# Shaping a nanobody against bacterial holo-[acyl-carrier-protein] synthase

The target, holo-[acyl-carrier-protein] synthase: MLDIEIKGTGIDIIEVSRVNRLIDKYGDDFISKVFTENEWRYCSSKSNPSIHLSLRIAAKEAVAKALGWQKHSIPWKDIEYNVDDEVPKVILNGRLKALAVERGIHKIIVSGTHSKEYAVCNAIAVSK

The starting nanobody, numbered sequentially rather than by an antibody scheme: EVQLVESGGGLVQAGGSLRLSCVASGIDFGDYLMAWYRQPPGNERDWVATIFTGLTLYADSVKGRFTVSRDNAKNTLYLQMNSLEPEDTATYYCWDDESEIWGQGTLVTVSS

Co-folded model of the target and the binder:
């Protein structure tokens, strides 16, 4: 029998056009508040950065939900969606890492996908 | 029909606080982009704050003093304004990105 407990789940969907509007209106103020340097470097290297940025927002929202974050503002840069090893991983820092430790969460499993118009990501917070 | 109604404005002395409300009808806020703008007397309308899902963004002139929030159950957007300065005197407007609709505004006067 597997000795793994699901501690929470989250899912989020983001319309790419809304992210385009945020970029157009707020530029670097939006980018620097939401994305880590690694995330920006990766996404800006793609032919359509907005799709990949939208996926990061969906991932951060899904992860926050899976952790049970209940405050109105997510510490966005404390969640990094990392693809260096060809499989998406979540790196937690700061207050969200502290919350994960408090709740006995050892790993967060994420899966994300996108189309031209939407990005979606789910997150499963697990013990062990 | 989408309508936005601002309230909570008034006269306040410098250093004081006010909380503005914007109640929407004809839409559900959900996670949509909403914003506060202000128009000082005789001047152009300036951006103040934006909320999109859990993301909040602020103009430099109000960072640390103003907080935007919303209550989706009440379909209401809020602007908590602290440490008010005379330069904050303006008519404050609520804006909804989806409908591209403005409210009618609420006047805030900060006296020295």
């Amino acid at each position: 029998m597997l000795d793994i407990e699901i501690k929470g789940t989250g899912i989020d969907i983001i319309e790419v056009s809304r992210v385009n509007r945020l970029i157009d209106k707020y530029g670097d103020d939006f980018i620097s508040k939401v994305f880590t340097e690694n995330e920006w470097r990766y996404c800006s290297s793609k032919s359509n950065p907005s799709i990949h940025l939208s996926l990061r927002i969906a991932a951060k929202e899904a992860v926050a939900k899976a952790l049970g974050w209940q405050k109105h503002s997510i510490p966005w840069k404390d969640i990094e969606y990392n693809v260096d090893d060809e499989v998406p991983k979540v790196i937690l820092n700061g207050r969200l890492k502290a919350l994960a430790v408090e709740r006995g969460i050892h790993k967060i499993i994420v899966s994300g996908t996108h189309s031209k118009e939407y990005a979606v990501c789910n997150a499963i917070a697990v013990s062990k | 029909e989408v309508q936005l109604v601002e309230s909570g404005g008034g006269l306040v002395q410098a250093g004081g606080s006010l909380r503005l409300s914007c109640v929407a009808s004809g839409i559900d806020f959900g996670d949509y982009l909403m914003a506060w703008y202000r128009q000082p007397p005789g001047n152009e309308r300036d951006w103040v704050a934006t909320i999109f899902t859990g993301l909040t963004l602020y103009a430099d002139s109000v960072k640390g003093r103003f907080t935007v929030s919303r209550d989706n159950a009440k379909n209401t957007l809020y602007l908590q304004m602290n440490s008010l300065e005379p330069e904050d005197t303006a008519t404050y407007y609520c804006w909804d990105d989806e409908s591209e609709i403005w409210g009618q505004g609420t006047l805030v006067t900060v006296s020295s």

All structures and binding outcomes here are computed predictions, and none comes from an experiment.

## 1. L57->I

As a result of L57->I in the binder's CDR2, predicted affinity holds. The original leucine rests against target Y26 and F30. The mutant cannot be placed reliably on the target, so its contacts cannot explain the tie, although both side chains are hydrophobic and equal in size. The starting design remains the incumbent, our best so far.

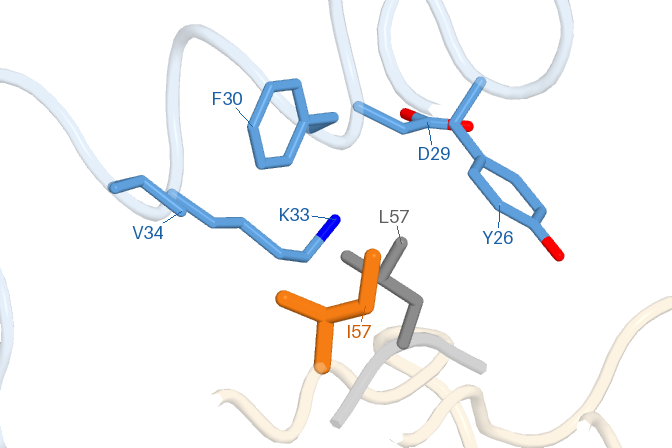
L57->I near target Y26, F30 and K33, with the old side chain gray, the new one orange and target residues blue. In every panel, a dashed line is a polar contact in that particular model; the discussion ignores those that don't recur across predictions.

## 2. F52->Y and L55->I

Together, F52->Y and L55->I appear to improve predicted binding greatly. Both lie in CDR2. Binder Y52 lies against target R18 and L22, as the phenylalanine does. Binder I55 keeps the leucine's contacts with target F30, V34 and W76 but trades target K33 for I57.

Isoleucine branches closer to the backbone and may fit this hydrophobic pocket better, though we cannot credit either swap alone. Both are carried forward.

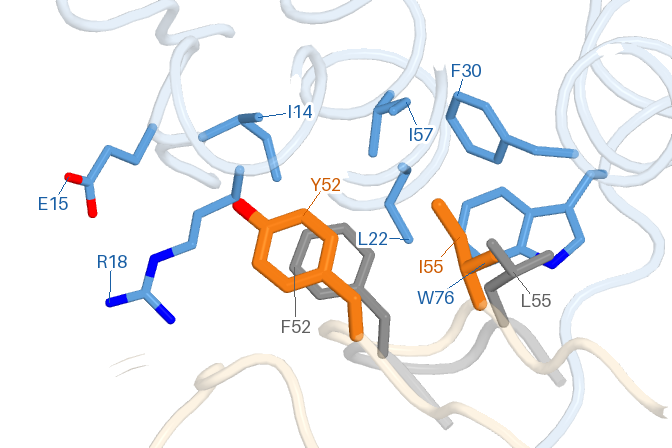
F52->Y and L55->I among target R18, L22, F30, I57 and W76.

## 3. Y32->R and G54->A

The way I see it, Y32->R with G54->A is a predicted gain for binding. In CDR2, A54 keeps the glycine's backbone hydrogen bond to target E61 and adds a methyl against target I74 and W76. Neighboring binder T53 gains packing against that glutamate. In CDR1, a tyrosine that grazes target R18 becomes a positive charge beside it.

The added packing seems a likelier benefit than two adjacent like charges, but the swaps are not separated. Both enter the incumbent.

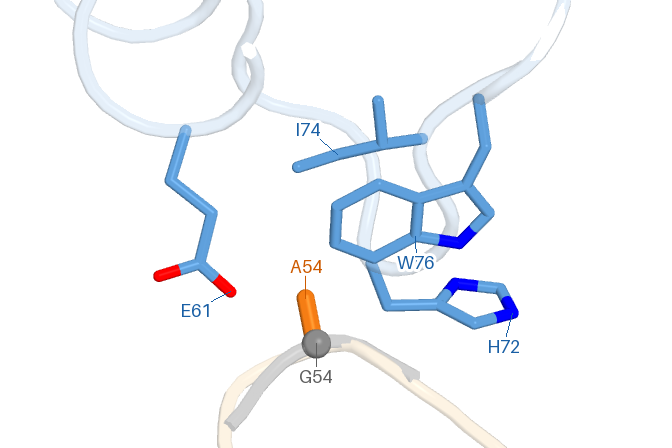
G54->A beside target E61, H72, I74 and W76.

## 4. T50->V and Y52->N

In comparison to the incumbent, the binder carrying T50->V and Y52->N shows a large loss of predicted affinity. Valine still touches target Y26 but lacks threonine's hydroxyl for hydrogen bonding to it. Binder Y52, modelled here against target I14, R18 and L22 and bonded to the E15 backbone, gives way to an asparagine that only brushes R18 and L22.

The binder shifts, and its T53 loses hold of target E61. New polar contacts elsewhere evidently do not compensate, and neither swap is kept.

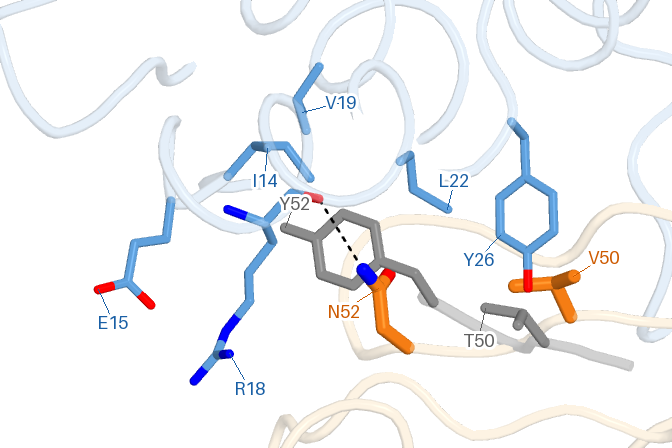
T50->V and Y52->N with target I14, E15, R18, L22 and Y26.

## 5. L33->I and I55->V

With L33->I and I55->V, predicted binding is preserved. At binder position 33 in CDR1, either side chain meets target R18 and L22. The shorter binder V55 still touches target F30, V34 and W76 but no longer reaches I57. Binder T53 and D97 also lose packing against target E61 and R21, respectively. A tie can mean two neutral swaps or two that cancel. The incumbent stays.

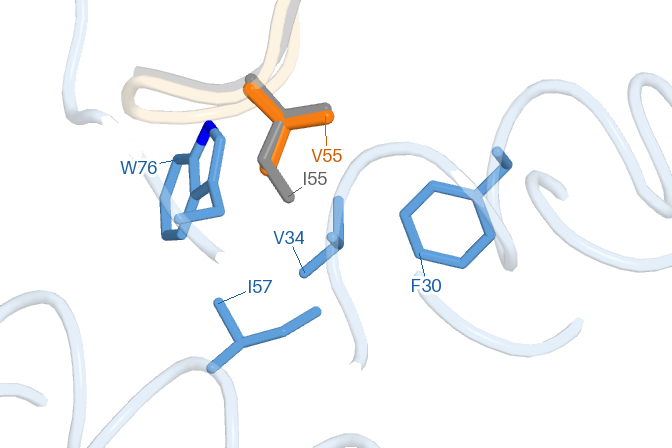
I55->V among target F30, V34, I57 and W76.

## 6. D28->I

As a result of D28->I, computed affinity is essentially unchanged. This CDR1 position makes no lasting contact with the target as either aspartate or isoleucine, which probably explains why so different a side chain matters so little. The swap is not kept.

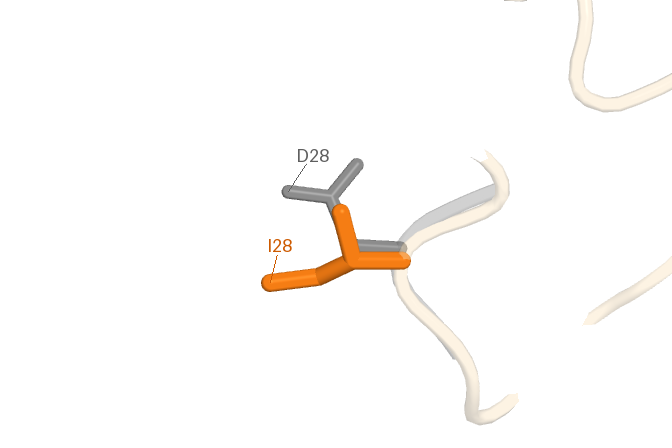
D28->I, with no target residue near enough to draw.

## 7. L33->I

On its own, L33->I appears to improve predicted binding. The partners are still target R18 and L22, but nearby binder D31 gains a salt bridge to R18. Perhaps the beta-branched isoleucine settles CDR1 in a way that favors this pairing. The swap joins the incumbent.

Now look back at mutant 5, which differs only by I55->V. Shortening that side chain apparently cancels this gain.

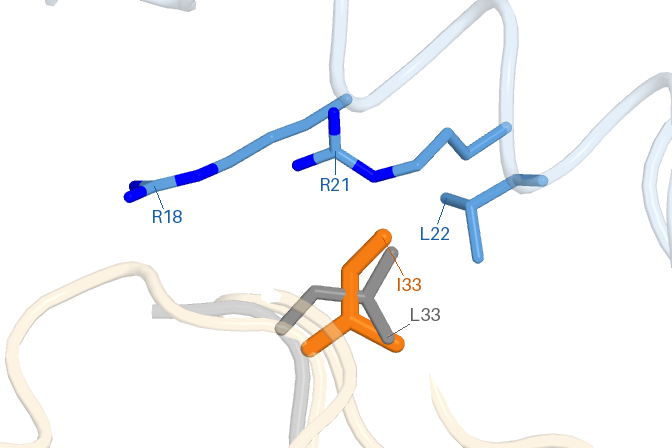
L33->I beside target R18, R21 and L22.

## 8. I33->A

As I read it, I33->A is a large predicted loss for binding. Alanine loses target R18 and hardly reaches L22. Two salt bridges also disappear, from binder D31 to target R18 and from binder D97 to target K25, while binder Y37 gains a hydrogen bond to K25. Hydrophobic bulk here seems to support the surrounding charge pairs. We keep I33.

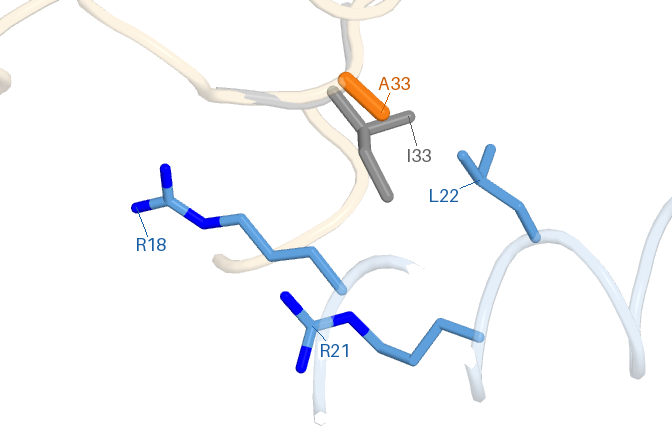
I33->A beside target R18, R21 and L22.

## 9. I33->L and Y52->F

Compared with the incumbent, the binder carrying I33->L and Y52->F shows a loss of predicted affinity. Leucine keeps target L22 but lets go of R18. Phenylalanine touches target I14 and V19 as well as R18 and L22, and binder E98 comes near the similarly charged target E15.

Notice that wider contact does not guarantee a gain. Undoing L33->I could account for the decline, so the value of the tyrosine hydroxyl is unresolved. Both swaps are dropped.

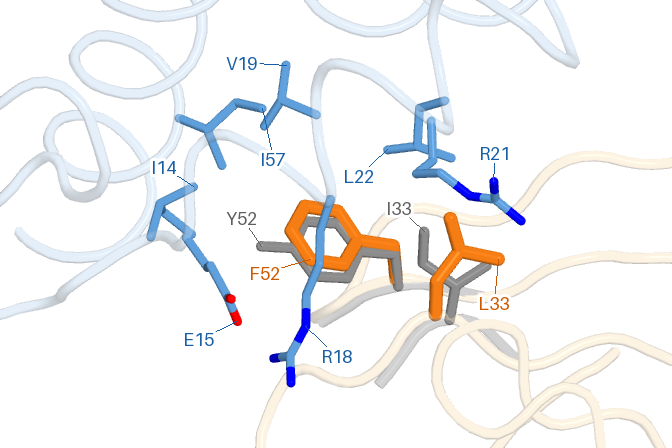
I33->L and Y52->F with target I14, E15, R18, V19 and L22.

## 10. L57->S

In the L57->S mutant, predicted binding is greatly diminished. Binder L57 covers target Y26, F30 and K33, whereas the serine mutant has no dependable bound structure to inspect. A small polar side chain is presumably a poor partner for two aromatic rings and the hydrocarbon stem of a lysine. Because this swap stands alone, the loss belongs to this position. Leucine stays.

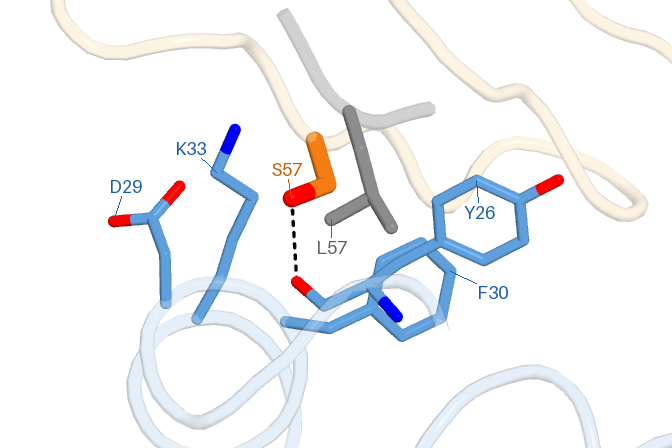
L57->S near target Y26, D29, F30 and K33.

## 11. R32->Y and Y52->S

As a result of R32->Y and Y52->S, predicted affinity decreases sharply. The first swap removes a positive charge near target R18, and the second removes the ring that lies on target R18 and L22. The new contacts are too uncertain to read. Losing the ring is a plausible cause, echoing mutant 4, but neither mutant isolates it. The incumbent stands.

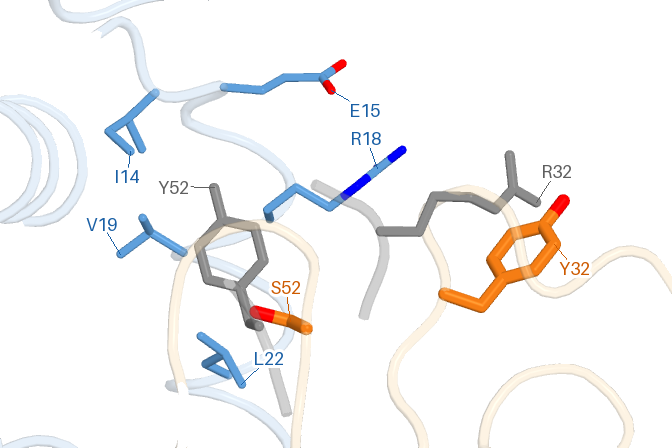
R32->Y and Y52->S with target I14, E15, R18 and L22.

## 12. A54->P and W95->F

A54->P with W95->F appears to impair modelled binding severely. In CDR3, either aromatic residue only skims target K25. Proline keeps alanine's contacts with target I74 and W76 and adds E61, but binder T53 loses both its hydrogen bond and its packing there. The salt bridge from binder D31 to target R18 also breaks.

Proline restricts the backbone and lacks an amide hydrogen, so it may distort CDR2, although W95 could matter to the nanobody's own structure. Neither swap is retained.

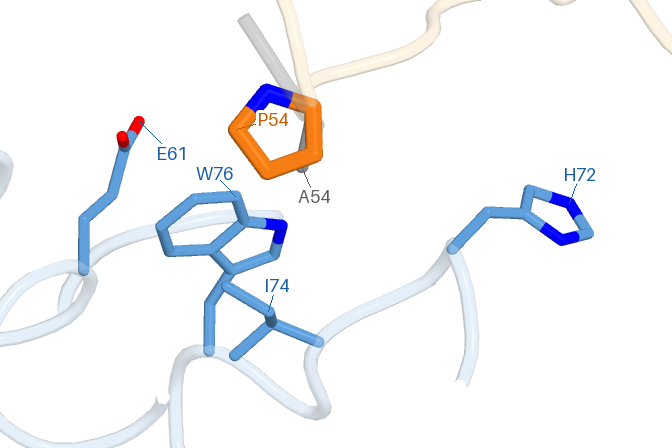
A54->P beside target E61, H72, I74 and W76.

## 13. A54->T and L57->G

The way I see it, A54->T with L57->G is a heavy predicted loss. Threonine makes only glancing contacts around target E61, I74 and W76, and binder T53 loses its packing on E61. Glycine gives up target Y26 and F30 and scarcely meets K33. Given mutant 10, removing the leucine could be enough, which leaves threonine's share unknown. We keep the incumbent.

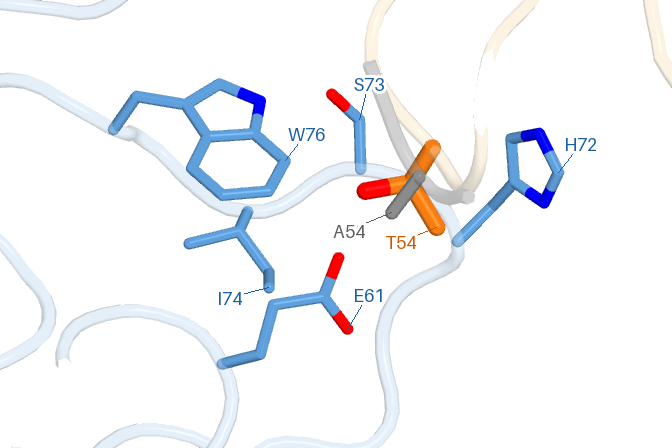
A54->T beside target E61, H72, S73, I74 and W76.

## 14. I33->L and A54->S

In comparison to the incumbent, the binder carrying I33->L and A54->S shows lower computed affinity. Leucine again touches target L22 without R18. Serine retains target I74 and W76, although binder T53 no longer rests against target E61. A hydroxyl may suit this nonpolar patch less well, but the return to leucine could explain the result by itself. Neither swap goes forward.

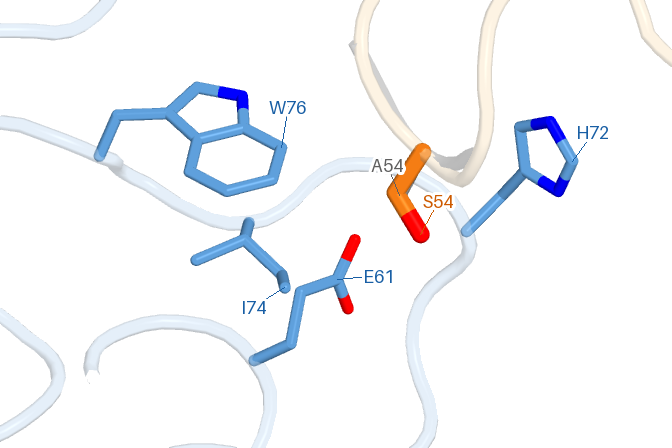
A54->S beside target E61, H72, I74 and W76.

## 15. T50->V and L57->Q

With T50->V and L57->Q, predicted binding is much diminished. Valine adds contact with target L22 but forfeits the hydrogen bond to Y26. Glutamine leaves target Y26 and only grazes D29, F30 and K33, suggesting that length cannot replace leucine's hydrophobic surface. Both swaps take an interaction away from the same target tyrosine, and we cannot apportion the loss. Both are discarded.

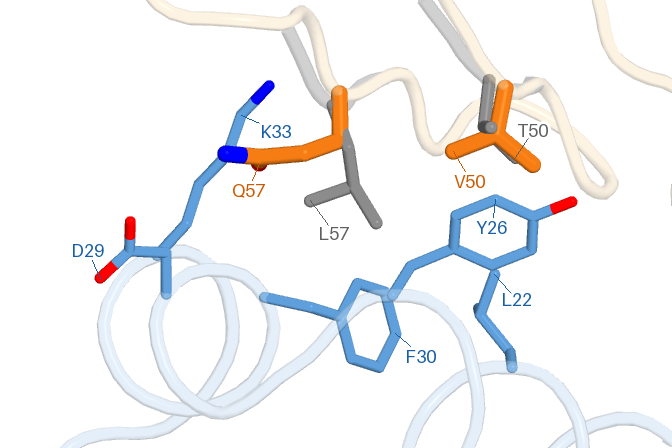
T50->V and L57->Q with target L22, Y26, D29, F30 and K33.

## 16. Y52->F and L57->D

As a result of Y52->F and L57->D, expected affinity falls steeply. No trustworthy placement emerges, so we reason from the old contacts. Phenylalanine preserves the ring that faces target R18 and L22. Aspartate puts a negative charge where leucine meets target Y26 and F30, close to the target's acidic D29. That makes it the likelier cause, though it is not tested alone. The incumbent is unchanged.

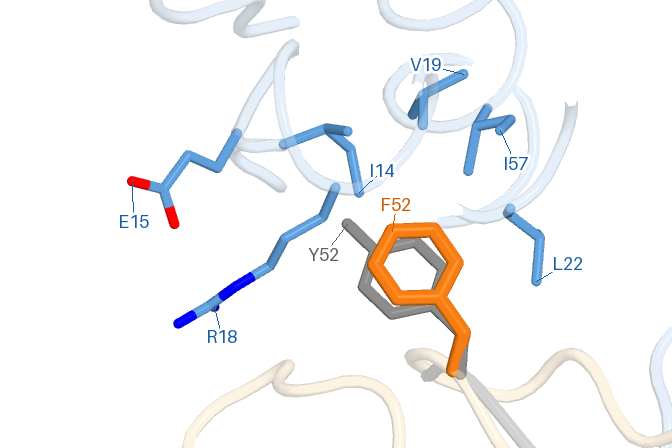
Y52->F with target I14, R18, V19 and L22.

## 17. A54->F

A54->F appears to have no appreciable effect on predicted binding. The ring keeps target I74 and W76 and adds E61. Meanwhile, binder T53 loses packing on E61 and binder I33 gains it on target R21, so the changes may balance. There is evidently room here, which argues against bulk alone as the trouble in the other mutants at this position. Alanine stays.

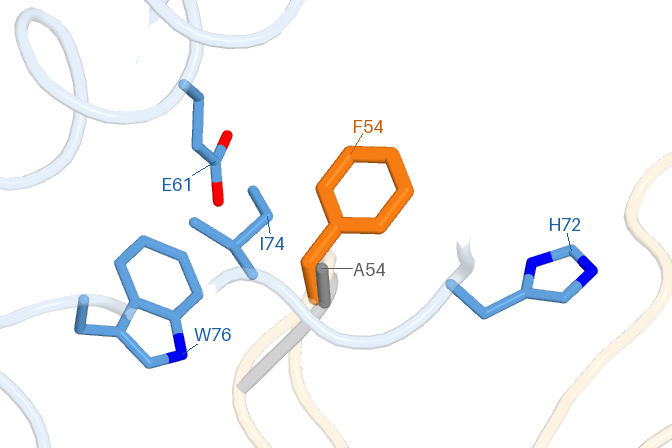
A54->F beside target E61, H72, I74 and W76.

## 18. D31->F and I55->M

To my eye, D31->F with I55->M is a large predicted loss for binding. Binder F31 keeps the backbone hydrogen bond to target R18 and removes a like charge near target E15, but it cannot form the R18 salt bridge. Methionine retains target F30, V34 and W76 while exchanging I57 for L22. As with valine, missing target I57 may signal a poorer fit, though the lost salt bridge could matter as much. Neither swap is kept.

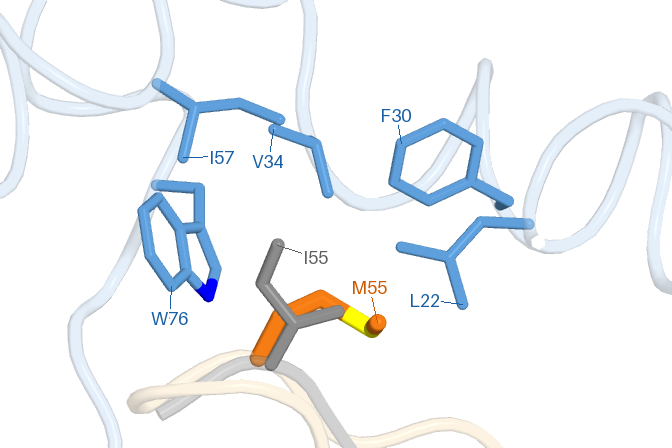
I55->M among target L22, F30, V34, I57 and W76.

## The resulting design

The best design overall is mutant 7, which carries Y32->R, L33->I, F52->Y, G54->A and L55->I. It is predicted to bind far better than the starting nanobody, and its interface is modelled with confidence.

Its sequence: EVQLVESGGGLVQAGGSLRLSCVASGIDFGDRIMAWYRQPPGNERDWVATIYTAITLYADSVKGRFTVSRDNAKNTLYLQMNSLEPEDTATYYCWDDESEIWGQGTLVTVSS

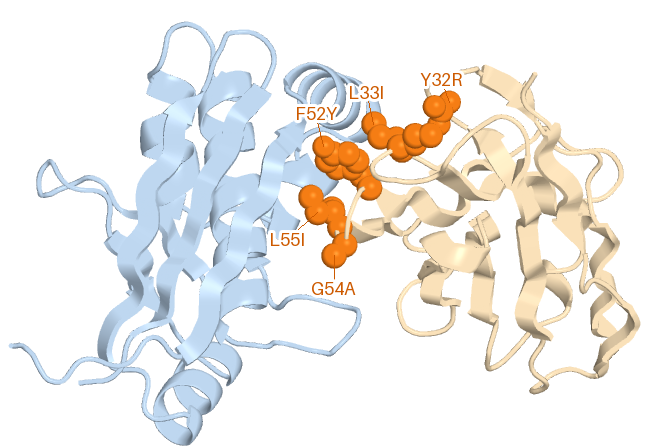
The final complex, with the target pale blue, the binder pale orange and side chains that differ from the start as orange spheres.

## What this target wants from a binder

The predictions favor a hydrophobic center supplied largely by CDR2. Binder position 57 needs a nonpolar side chain against target Y26 and F30: leucine serves, and isoleucine ties with an uncertain structure. Position 55 favors isoleucine in the pocket of target F30, V34, I57 and W76. Position 54 can meet target I74 and W76 with alanine or phenylalanine. Over target R18 and L22, the preference is for isoleucine at binder position 33 and, probably, an aromatic ring at 52.

Polar contacts surround this center in the favored model. Binder T50, T53 and T56 hydrogen bond to target Y26, E61 and K33, respectively. Acidic binder residues face the target's basic helix, with D31 and E98 pairing with target R18, and D97 with target R21 and K25.

The predictions most clearly disfavor alanine at binder position 33 and serine at 57, and every mutant with glycine or a polar residue at 57 fares far worse. With less certainty, because the swaps come in pairs, they also argue against small polar residues at 52, proline at 54, valine or methionine at 55, and giving up the T50 hydroxyl or the D31 charge.